User: The target is acyl carrier protein from Legionella.

Target sequence: MKREQVTERIQELFRDVFDDQSLVIHESMSSSNLATWDSLHHISLLVAIQNEFQIKFSLIEIQDLQNIGSIIDLILQHVNAE

Starting antibody Fv, numbered sequentially along each chain: VH: QVQLQQSGAELVRPGTSVKISCKASGYTFTDAYMGWVKQRPGHGLEWIGDINPKSGSTNYNEKFKGKATLTADTSSSTAYMQLSSLTSEDSAVYFCATNLLPGIYWGQGTTLTVSS VL: DIQMTQSSSSFSVSLGDRTTITCKASEDVKVIMAWFQQKPGNAPRLLISGAGVRGTGVPSRFSGSGSGKDYTLSITSLQTEDVATYYCQQQRRRPYTFGGGTKLEIK

Predicted structure:
């Protein structure tokens, strides 16, 4: 998969999890840019991503996530490793 | 390290107002919503509302509109809740709470007693 | 508003036993929910975020599970320090409602 395809699919997941249909994601965004991005929404977002792409993240991989860009990187690593 | 320090207990008369403070430390105050919760004996926990300290934007439980007013002072990293037109139904412990990535953190609580 | 229903208001359980506490949401909360422990005179303490992520310093005898509308808190090997009231809360949609609480006692 290409980065653009992953971004489009996670855009819809972000809108659903954060209950905001006007939300437009950017790779530099993190919890410091979005006040609703707390531990509860983070867990829900990761569950939604794993279900969408049929992948599983390790605890270390989850701990290393910094922003939306790093989430996309991790998805591409898992999806393209098959 | 994350700490929410609330103002002390209040004993007040019906019909007055009170302002409870919640001073935050150990994180960037403007990065997270500050929420407020009411607890009466026998009534469990009720979410009052929250405020985004960066924008000043507030959200209220409909039950507390007109009763509670939430504000924040970013220069002192302090959130406030004012309760107006106090009655005995407002006697409770009030908590501030904030959600961060490491977890959910609570103030120690402020006991309000409304007595004639 | 999303209602959170805890099926029991209290339990009496023996030391060392296992117990479960259930919480049912009136609509899908997408695991955007938490379990709290509260002892008299204290603020609530985070136990479990989402369906099963333990908070910092929470013993492994506490675990959570669930999805959609149905969530469970499990306590194994019950100890005296676990005597408390347990609340669930959803944060899917404002107002962020709590369950009615479940008081756990030792018989």
């Amino acid at each position: 998969m290409k980065r653009e395809q992953v971004t489009e699919r996670i855009q819809e997941l972000f809108r659903d999890v954060f209950d905001d249909q006007s939300l437009v994601i950017h790779e530099s965004m993190s919890s410091s840019n979005l006040a609703t991005w707390d531990s509860l929404h983070h867990i829900s977002l990761l569950v939604a991503i794993q279900n969408e792409f049929q992948i599983k993240f390790s605890l270390i991989e989850i701990q290393d996530l910094q922003n939306i860009g790093s989430i996309i990187d991790l998805i591409l690593q898992h999806v393209n490793a098959e | 390290q994350v700490q929410l320090q609330q103002s002390g207990a209040e004993l007040v008369r019906p019909g007055t107002s009170v302002k409870i403070s919640c001073k935050a430390s150990g994180y960037t105050f403007t990065d997270a919503y500050m929420g407020w919760v009411k607890q009466r004996p026998g009534h469990g926990l009720e979410w009052i509302g929250d405020i985004n300290p960066k924008s000043g934007s507030t959200n209220y439980n409909e039950k507390f509109k007109g009763k509670a007013t939430l504000t924040a002072d970013t220069s002192s990293s302090t959130a406030y809740m004012q309760l107006s037109s106090l009655t005995s139904e407002d006697s409770a412990v009030y908590f501030c709470a904030t959600n961060l990535l490491p977890g959910i953190y609570w103030g120690q609580g402020t006991t309000l007693t409304v007595s004639s | 508003d999303i209602q959170m229903t805890q099926s029991s208001s209290s339990f009496s359980v023996s030391l060392g036993d296992r117990t479960t506490i259930t919480c049912k949401a009136s609509e899908d909360v997408k695991v955007i929910m938490a379990w709290f422990q509260q002892k008299p005179g204290n603020a609530p303490r985070l136990l479990i975020s989402g369906a099963g992520v333990r908070g910092t310093g929470v013993p492994s005898r506490f675990s959570g599970s669930g999805s959609g509308k149905d969530y469970t808190l499990s306590i194994t090997s019950l100890q005296t320090e676990d005597v408390a009231t347990y609340y669930c809360q959803q944060q899917r949609r404002r107002p962020y409602t709590f369950g009615g609480g479940t008081k756990l006692e030792i018989k």

Advisor: The structures are predicted, and every binding verdict is computed from their interfaces rather than measured.

User: How would you describe the impact of heavy-chain N99D with light-chain V31A, M33L and Q91N?

Advisor: Strongly negative, by prediction. In the parent, N99 hydrogen-bonds to target D38, V31 rests against target S44, Q91 meets target L40, and M33 grazes it. The variant has no reliable pose. Placing an acid beside D38 could cause repulsion, but the four mutations cannot be separated.

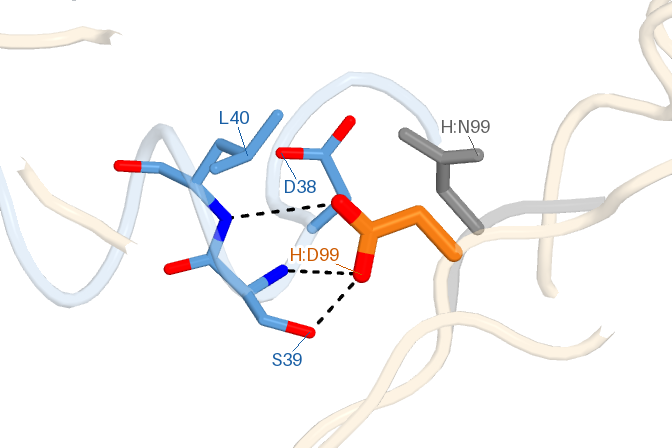
Heavy-chain N99D near target D38, S39 and L40, with the old side chain gray, the new one orange and target residues blue. Each close-up shows one of several predicted models, with close polar atoms joined by dashes; a bond that most other predictions lack is treated as absent in the text.

User: Would you keep the light-chain R92H variant or drop it?

Advisor: Drop it; predicted binding suffers. R92 in CDR-L3 forms a salt bridge with target D16 and hydrogen-bonds to its backbone. Histidine instead leans on target D19, while light-chain I32 picks up target V17. Shorter and mostly neutral, histidine probably cannot replace arginine's hold on D16.

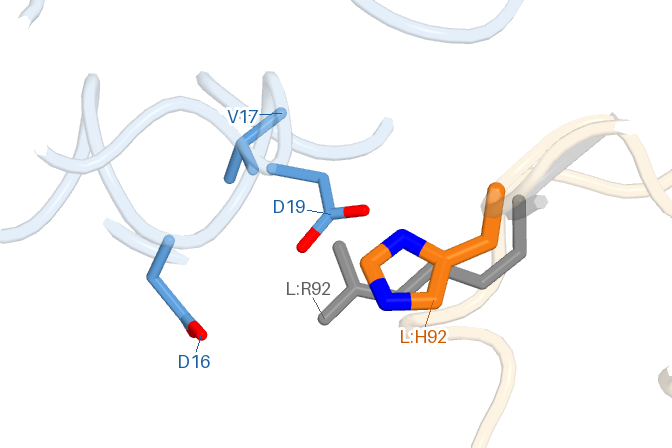
Light-chain R92H with target D16, V17 and D19.

User: What happens to binding with heavy-chain D31F?

Advisor: It is predicted to get much weaker. D31 in CDR-H1 lies against target S32, and with phenylalanine no convincing complex emerges. A bulky ring may suit this polar spot poorly, though that modest contact hardly explains so large a loss.

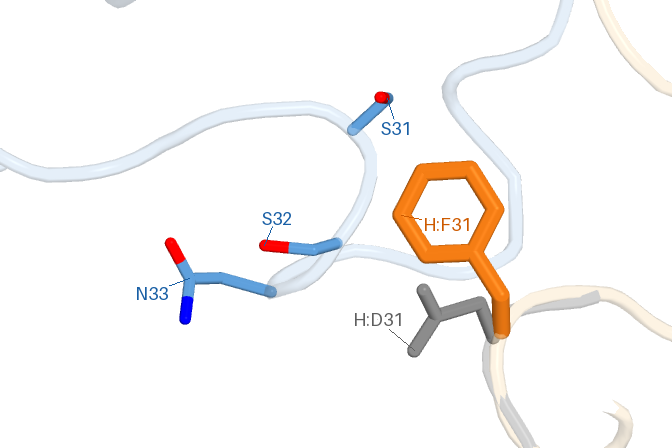
Heavy-chain D31F laid onto the parent's pose, near target S31, S32 and N33.

User: How should light-chain I32L rank against the parent?

Advisor: Far below it in predicted binding. I32 in CDR-L1 nestles against target L40, H41 and S44, whereas the leucine variant cannot be placed reliably. Leucine is similarly hydrophobic but branches farther from the backbone, so exact shape appears to matter.

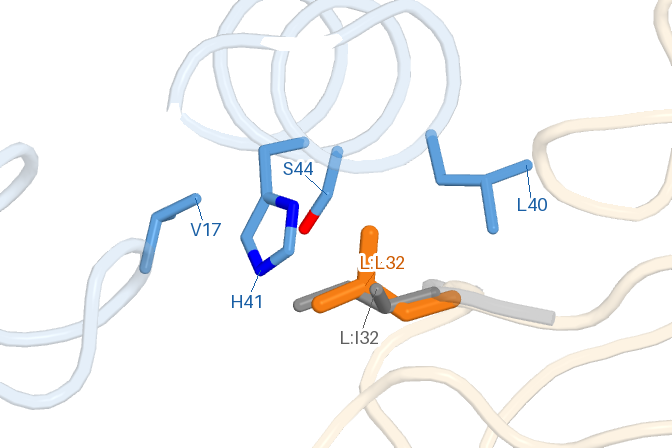
Light-chain I32L laid onto the parent's pose, beside target V17, L40, H41 and S44.

User: Does light-chain S49D bind more tightly than the parent?

Advisor: No, much less tightly, according to the prediction. This framework serine only brushes target S39, L40 and I43, yet aspartate leaves the pose uncertain. A charge beside those hydrophobic side chains may be costly to bury.

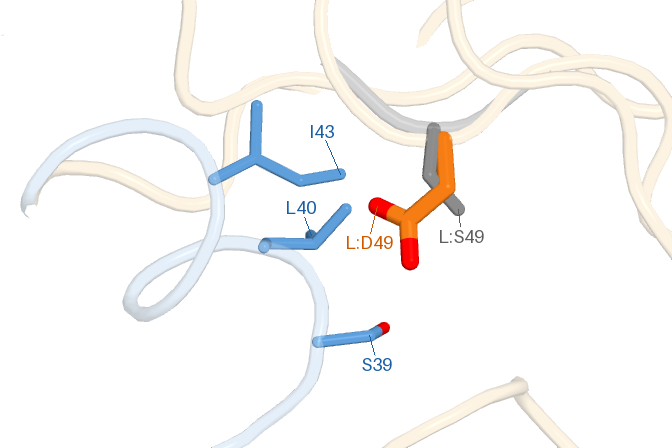
Light-chain S49D laid onto the parent's pose, near target S39, L40 and I43.

User: Is binding impaired by light-chain R93P?

Advisor: Yes, the predicted impairment is severe. R93 forms a salt bridge with target D19, and the variant has no dependable binding mode. Proline removes the charge and restricts the CDR-L3 backbone, and either could be responsible.

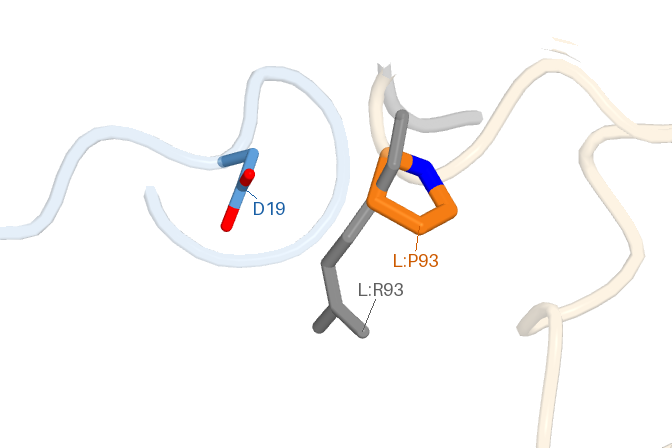
Light-chain R93P with target D19.

User: What is the impact of heavy-chain N99H and G103P with light-chain K30T and S49N?

Advisor: Very negative, most likely, with no trustworthy pose predicted. In the parent, N99 bonds to target D38, while G103 and S49 skim target S39. K30 makes a salt bridge with target D16 and a backbone hydrogen bond with target S44. Threonine cannot keep that salt bridge, and proline may distort CDR-H3, but no single cause is isolated.

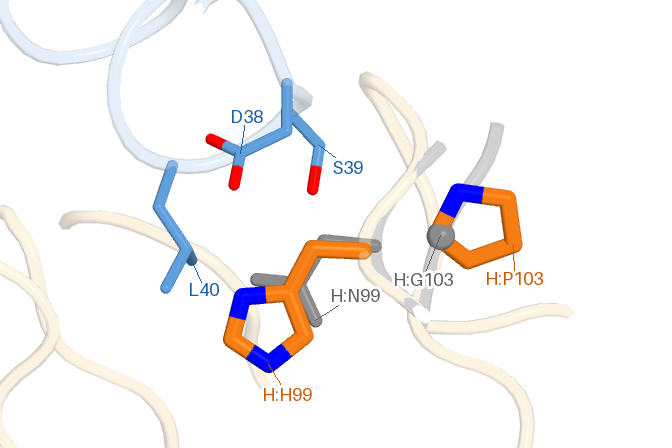
Heavy-chain N99H and G103P laid onto the parent's pose, near target D38, S39 and L40.

User: Would you keep or drop heavy-chain D31G and N99W with light-chain S49V and R92H?

Advisor: Drop it; computed binding suffers badly, and the pose is unresolved. The mutations disturb D31 against target S32, N99 against target D38, S49 near target L40 and R92 against target D16. R92H alone costs less, suggesting that the others add damage, perhaps through tryptophan's bulk.

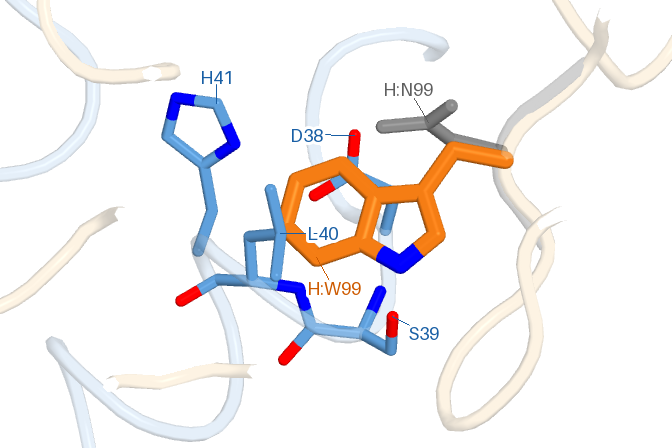
Heavy-chain N99W laid onto the parent's pose, near target D38, S39, L40 and H41.

User: What happens with heavy-chain N99E and I104A plus light-chain V31L and R93K?

Advisor: Predicted binding weakens sharply, leaving no credible complex. Glutamate brings negative charge toward target D38, and alanine shortens the side chain covering target L40. Leucine adds bulk by target S44, while lysine keeps the charge facing target D19 but changes its geometry. Any of these could contribute.

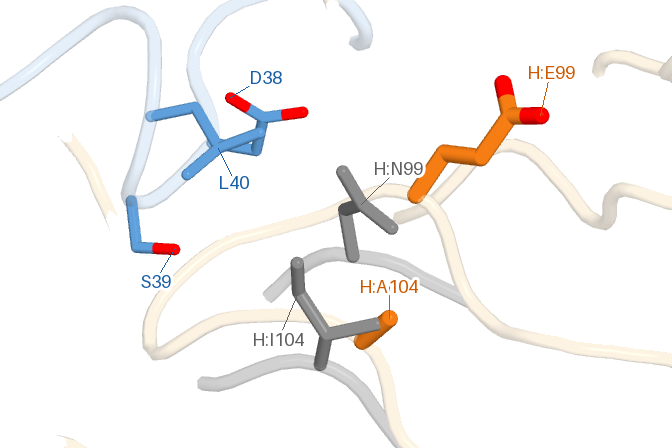
Heavy-chain N99E and I104A laid onto the parent's pose, near target D38, S39 and L40.

User: Where does heavy-chain Y33E rank against the parent?

Advisor: Far below it, as modelled. Y33 in CDR-H1 lies against A35 and T36 in a target loop, and with glutamate the antibody finds no clear position. The ring probably supplies a broad packing surface that a flexible acid cannot.

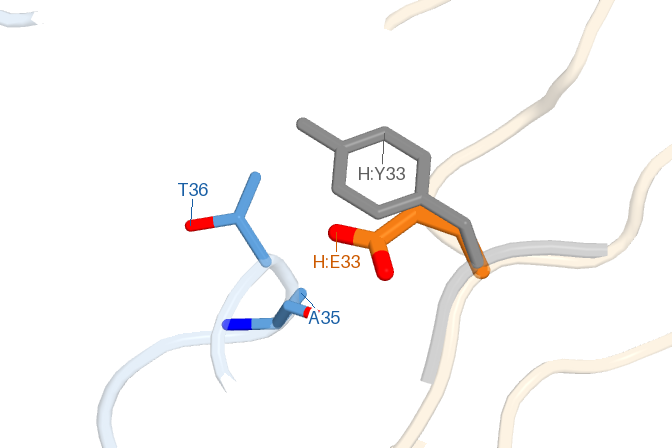
Heavy-chain Y33E laid onto the parent's pose, beside target A35 and T36.

User: Does heavy-chain I104W bind more tightly than the parent?

Advisor: No, it is expected to bind far less tightly. I104 in CDR-H3 presses against target L40, and the tryptophan variant yields no reliable arrangement. Several light-chain residues also surround L40, so there may be no room for a large ring.

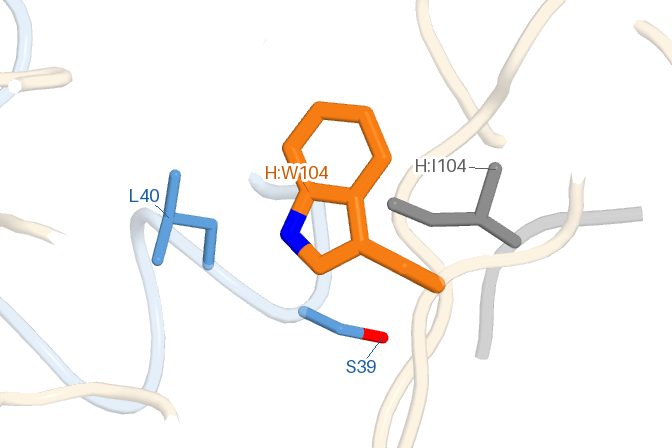
Heavy-chain I104W with target S39 and L40.

User: Is binding impaired by heavy-chain L101K?

Advisor: Not at all; predicted binding is enhanced, and this variant becomes the parent. L101 in CDR-H3 touches target S31, D38 and H42. Lysine keeps S31 and H42 but loses D38, while light-chain I32 gains target V17. Positive charge may suit this acidic target, but no new salt bridge appears, so the contacts leave the gain partly unexplained.

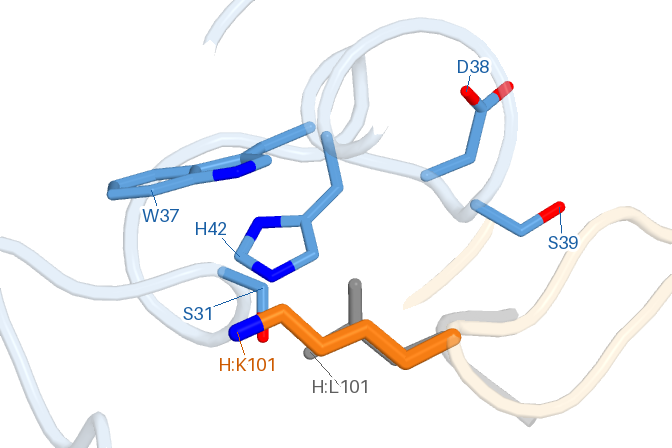
Heavy-chain L101K with target S31, W37, D38, S39 and H42.

User: How would you describe the impact of light-chain Q91N alone?

Advisor: Positive, by prediction, so it joins L101K in the parent. The shorter amide keeps glutamine's contact with target L40 and adds a backbone hydrogen bond with target H41, suggesting a better fit. Its presence in the first variant shows how a group can hide a useful mutation, though the parent also differs here.

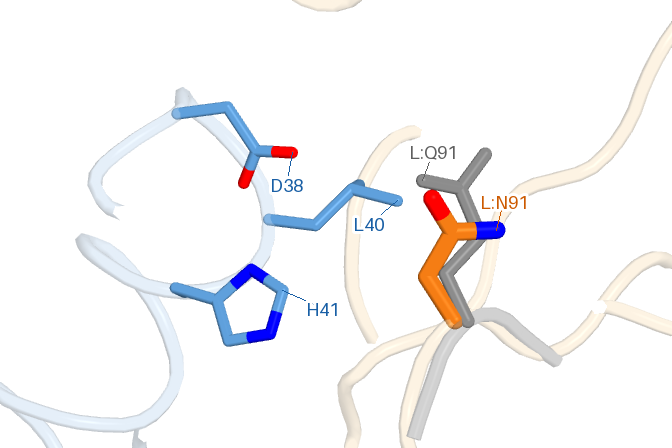
Light-chain Q91N with target D38, L40 and H41.

User: Would you keep or drop heavy-chain S57G, L100G and P102T with light-chain Y96H?

Advisor: Keep it; predicted binding improves, and all four pass into the parent. G100 retains leucine's backbone-to-backbone hydrogen bond with target S39, though not its other hydrogen bonding to that residue. The other three positions make no lasting target contact before or after. Heavy-chain N99 gains a hydrogen bond to S39 and light-chain R92 now touches target D19, while light-chain N91 loses its bond to target H41. CDR-H3 may settle more comfortably, but no one mutation can take the credit.

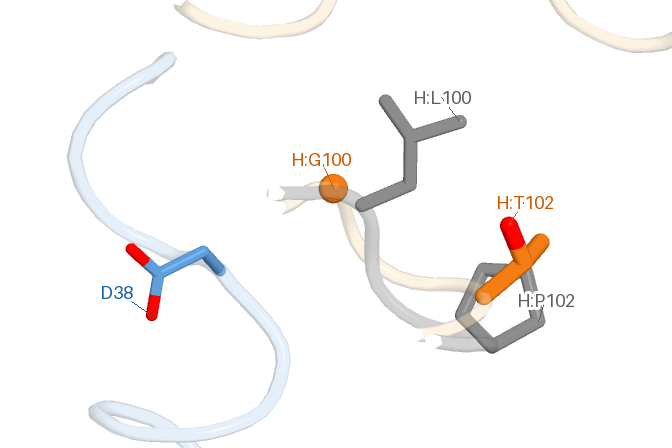
Heavy-chain L100G and P102T with target D38.

User: What happens with heavy-chain G100M and K101H plus light-chain I32H and R92N?

Advisor: Computed binding gets much weaker, with no well-defined pose, so the parent stays. G100 bonds to target S39, K101 touches target S31, and I32 fits against target L40, H41 and S44. R92 holds target D16 and the backbone of target V17. Losing I32's shape and R92's charge is a plausible cause, given the earlier single mutations there, but their shares are unknown.

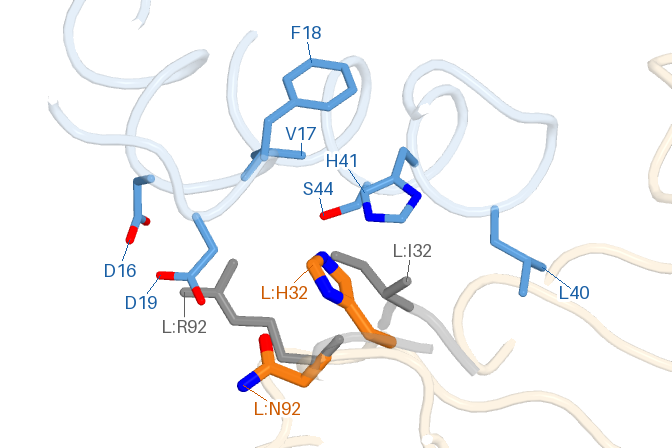
Light-chain I32H and R92N laid onto the parent's pose, near target D16, D19, L40, H41 and S44.

User: Which design is best overall?

Advisor: The one carrying heavy-chain S57G, L100G, L101K and P102T with light-chain Q91N and Y96H. Its predicted binding is far better than the starting design's, and its interface is modelled with confidence.

Final sequence: VH: QVQLQQSGAELVRPGTSVKISCKASGYTFTDAYMGWVKQRPGHGLEWIGDINPKSGGTNYNEKFKGKATLTADTSSSTAYMQLSSLTSEDSAVYFCATNGKTGIYWGQGTTLTVSS VL: DIQMTQSSSSFSVSLGDRTTITCKASEDVKVIMAWFQQKPGNAPRLLISGAGVRGTGVPSRFSGSGSGKDYTLSITSLQTEDVATYYCQQNRRRPHTFGGGTKLEIK

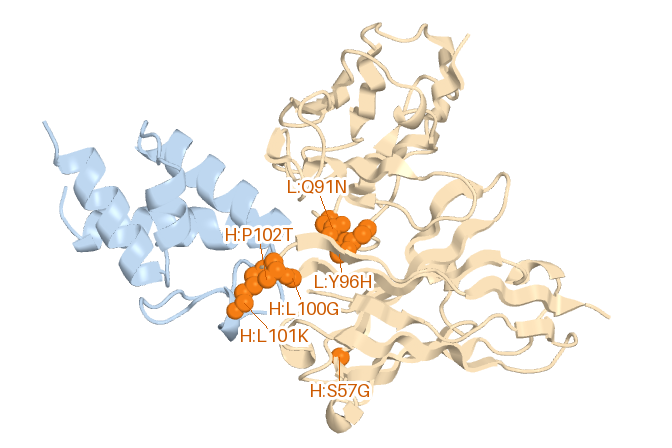
The final complex, with the target pale blue, the binder pale orange and side chains that differ from the start as orange spheres.

User: What does this target want from a binder?

Advisor: The predictions favor positive side chains at light-chain K30, R92 and R93, facing target D16 and D19. They favor closely fitted packing around target L40, from aliphatic heavy-chain I104 and light-chain I32 and A34, plus the short amide of light-chain N91. Light-chain V31 and V53 extend that packing to target S44 and I43.

At target D38 and S39, the favored design offers hydrogen bonds from heavy-chain N99 and the G100 backbone, although N99 is only ever mutated in groups. Heavy-chain K101 sits by target S31, and the ring of heavy-chain Y33 covers target A35 and T36.

The predictions argue against acids at heavy-chain 33 or light-chain 49, large rings at heavy-chain 31 or 104, giving up the CDR-L3 arginines, and even a conservative change of shape at light-chain I32.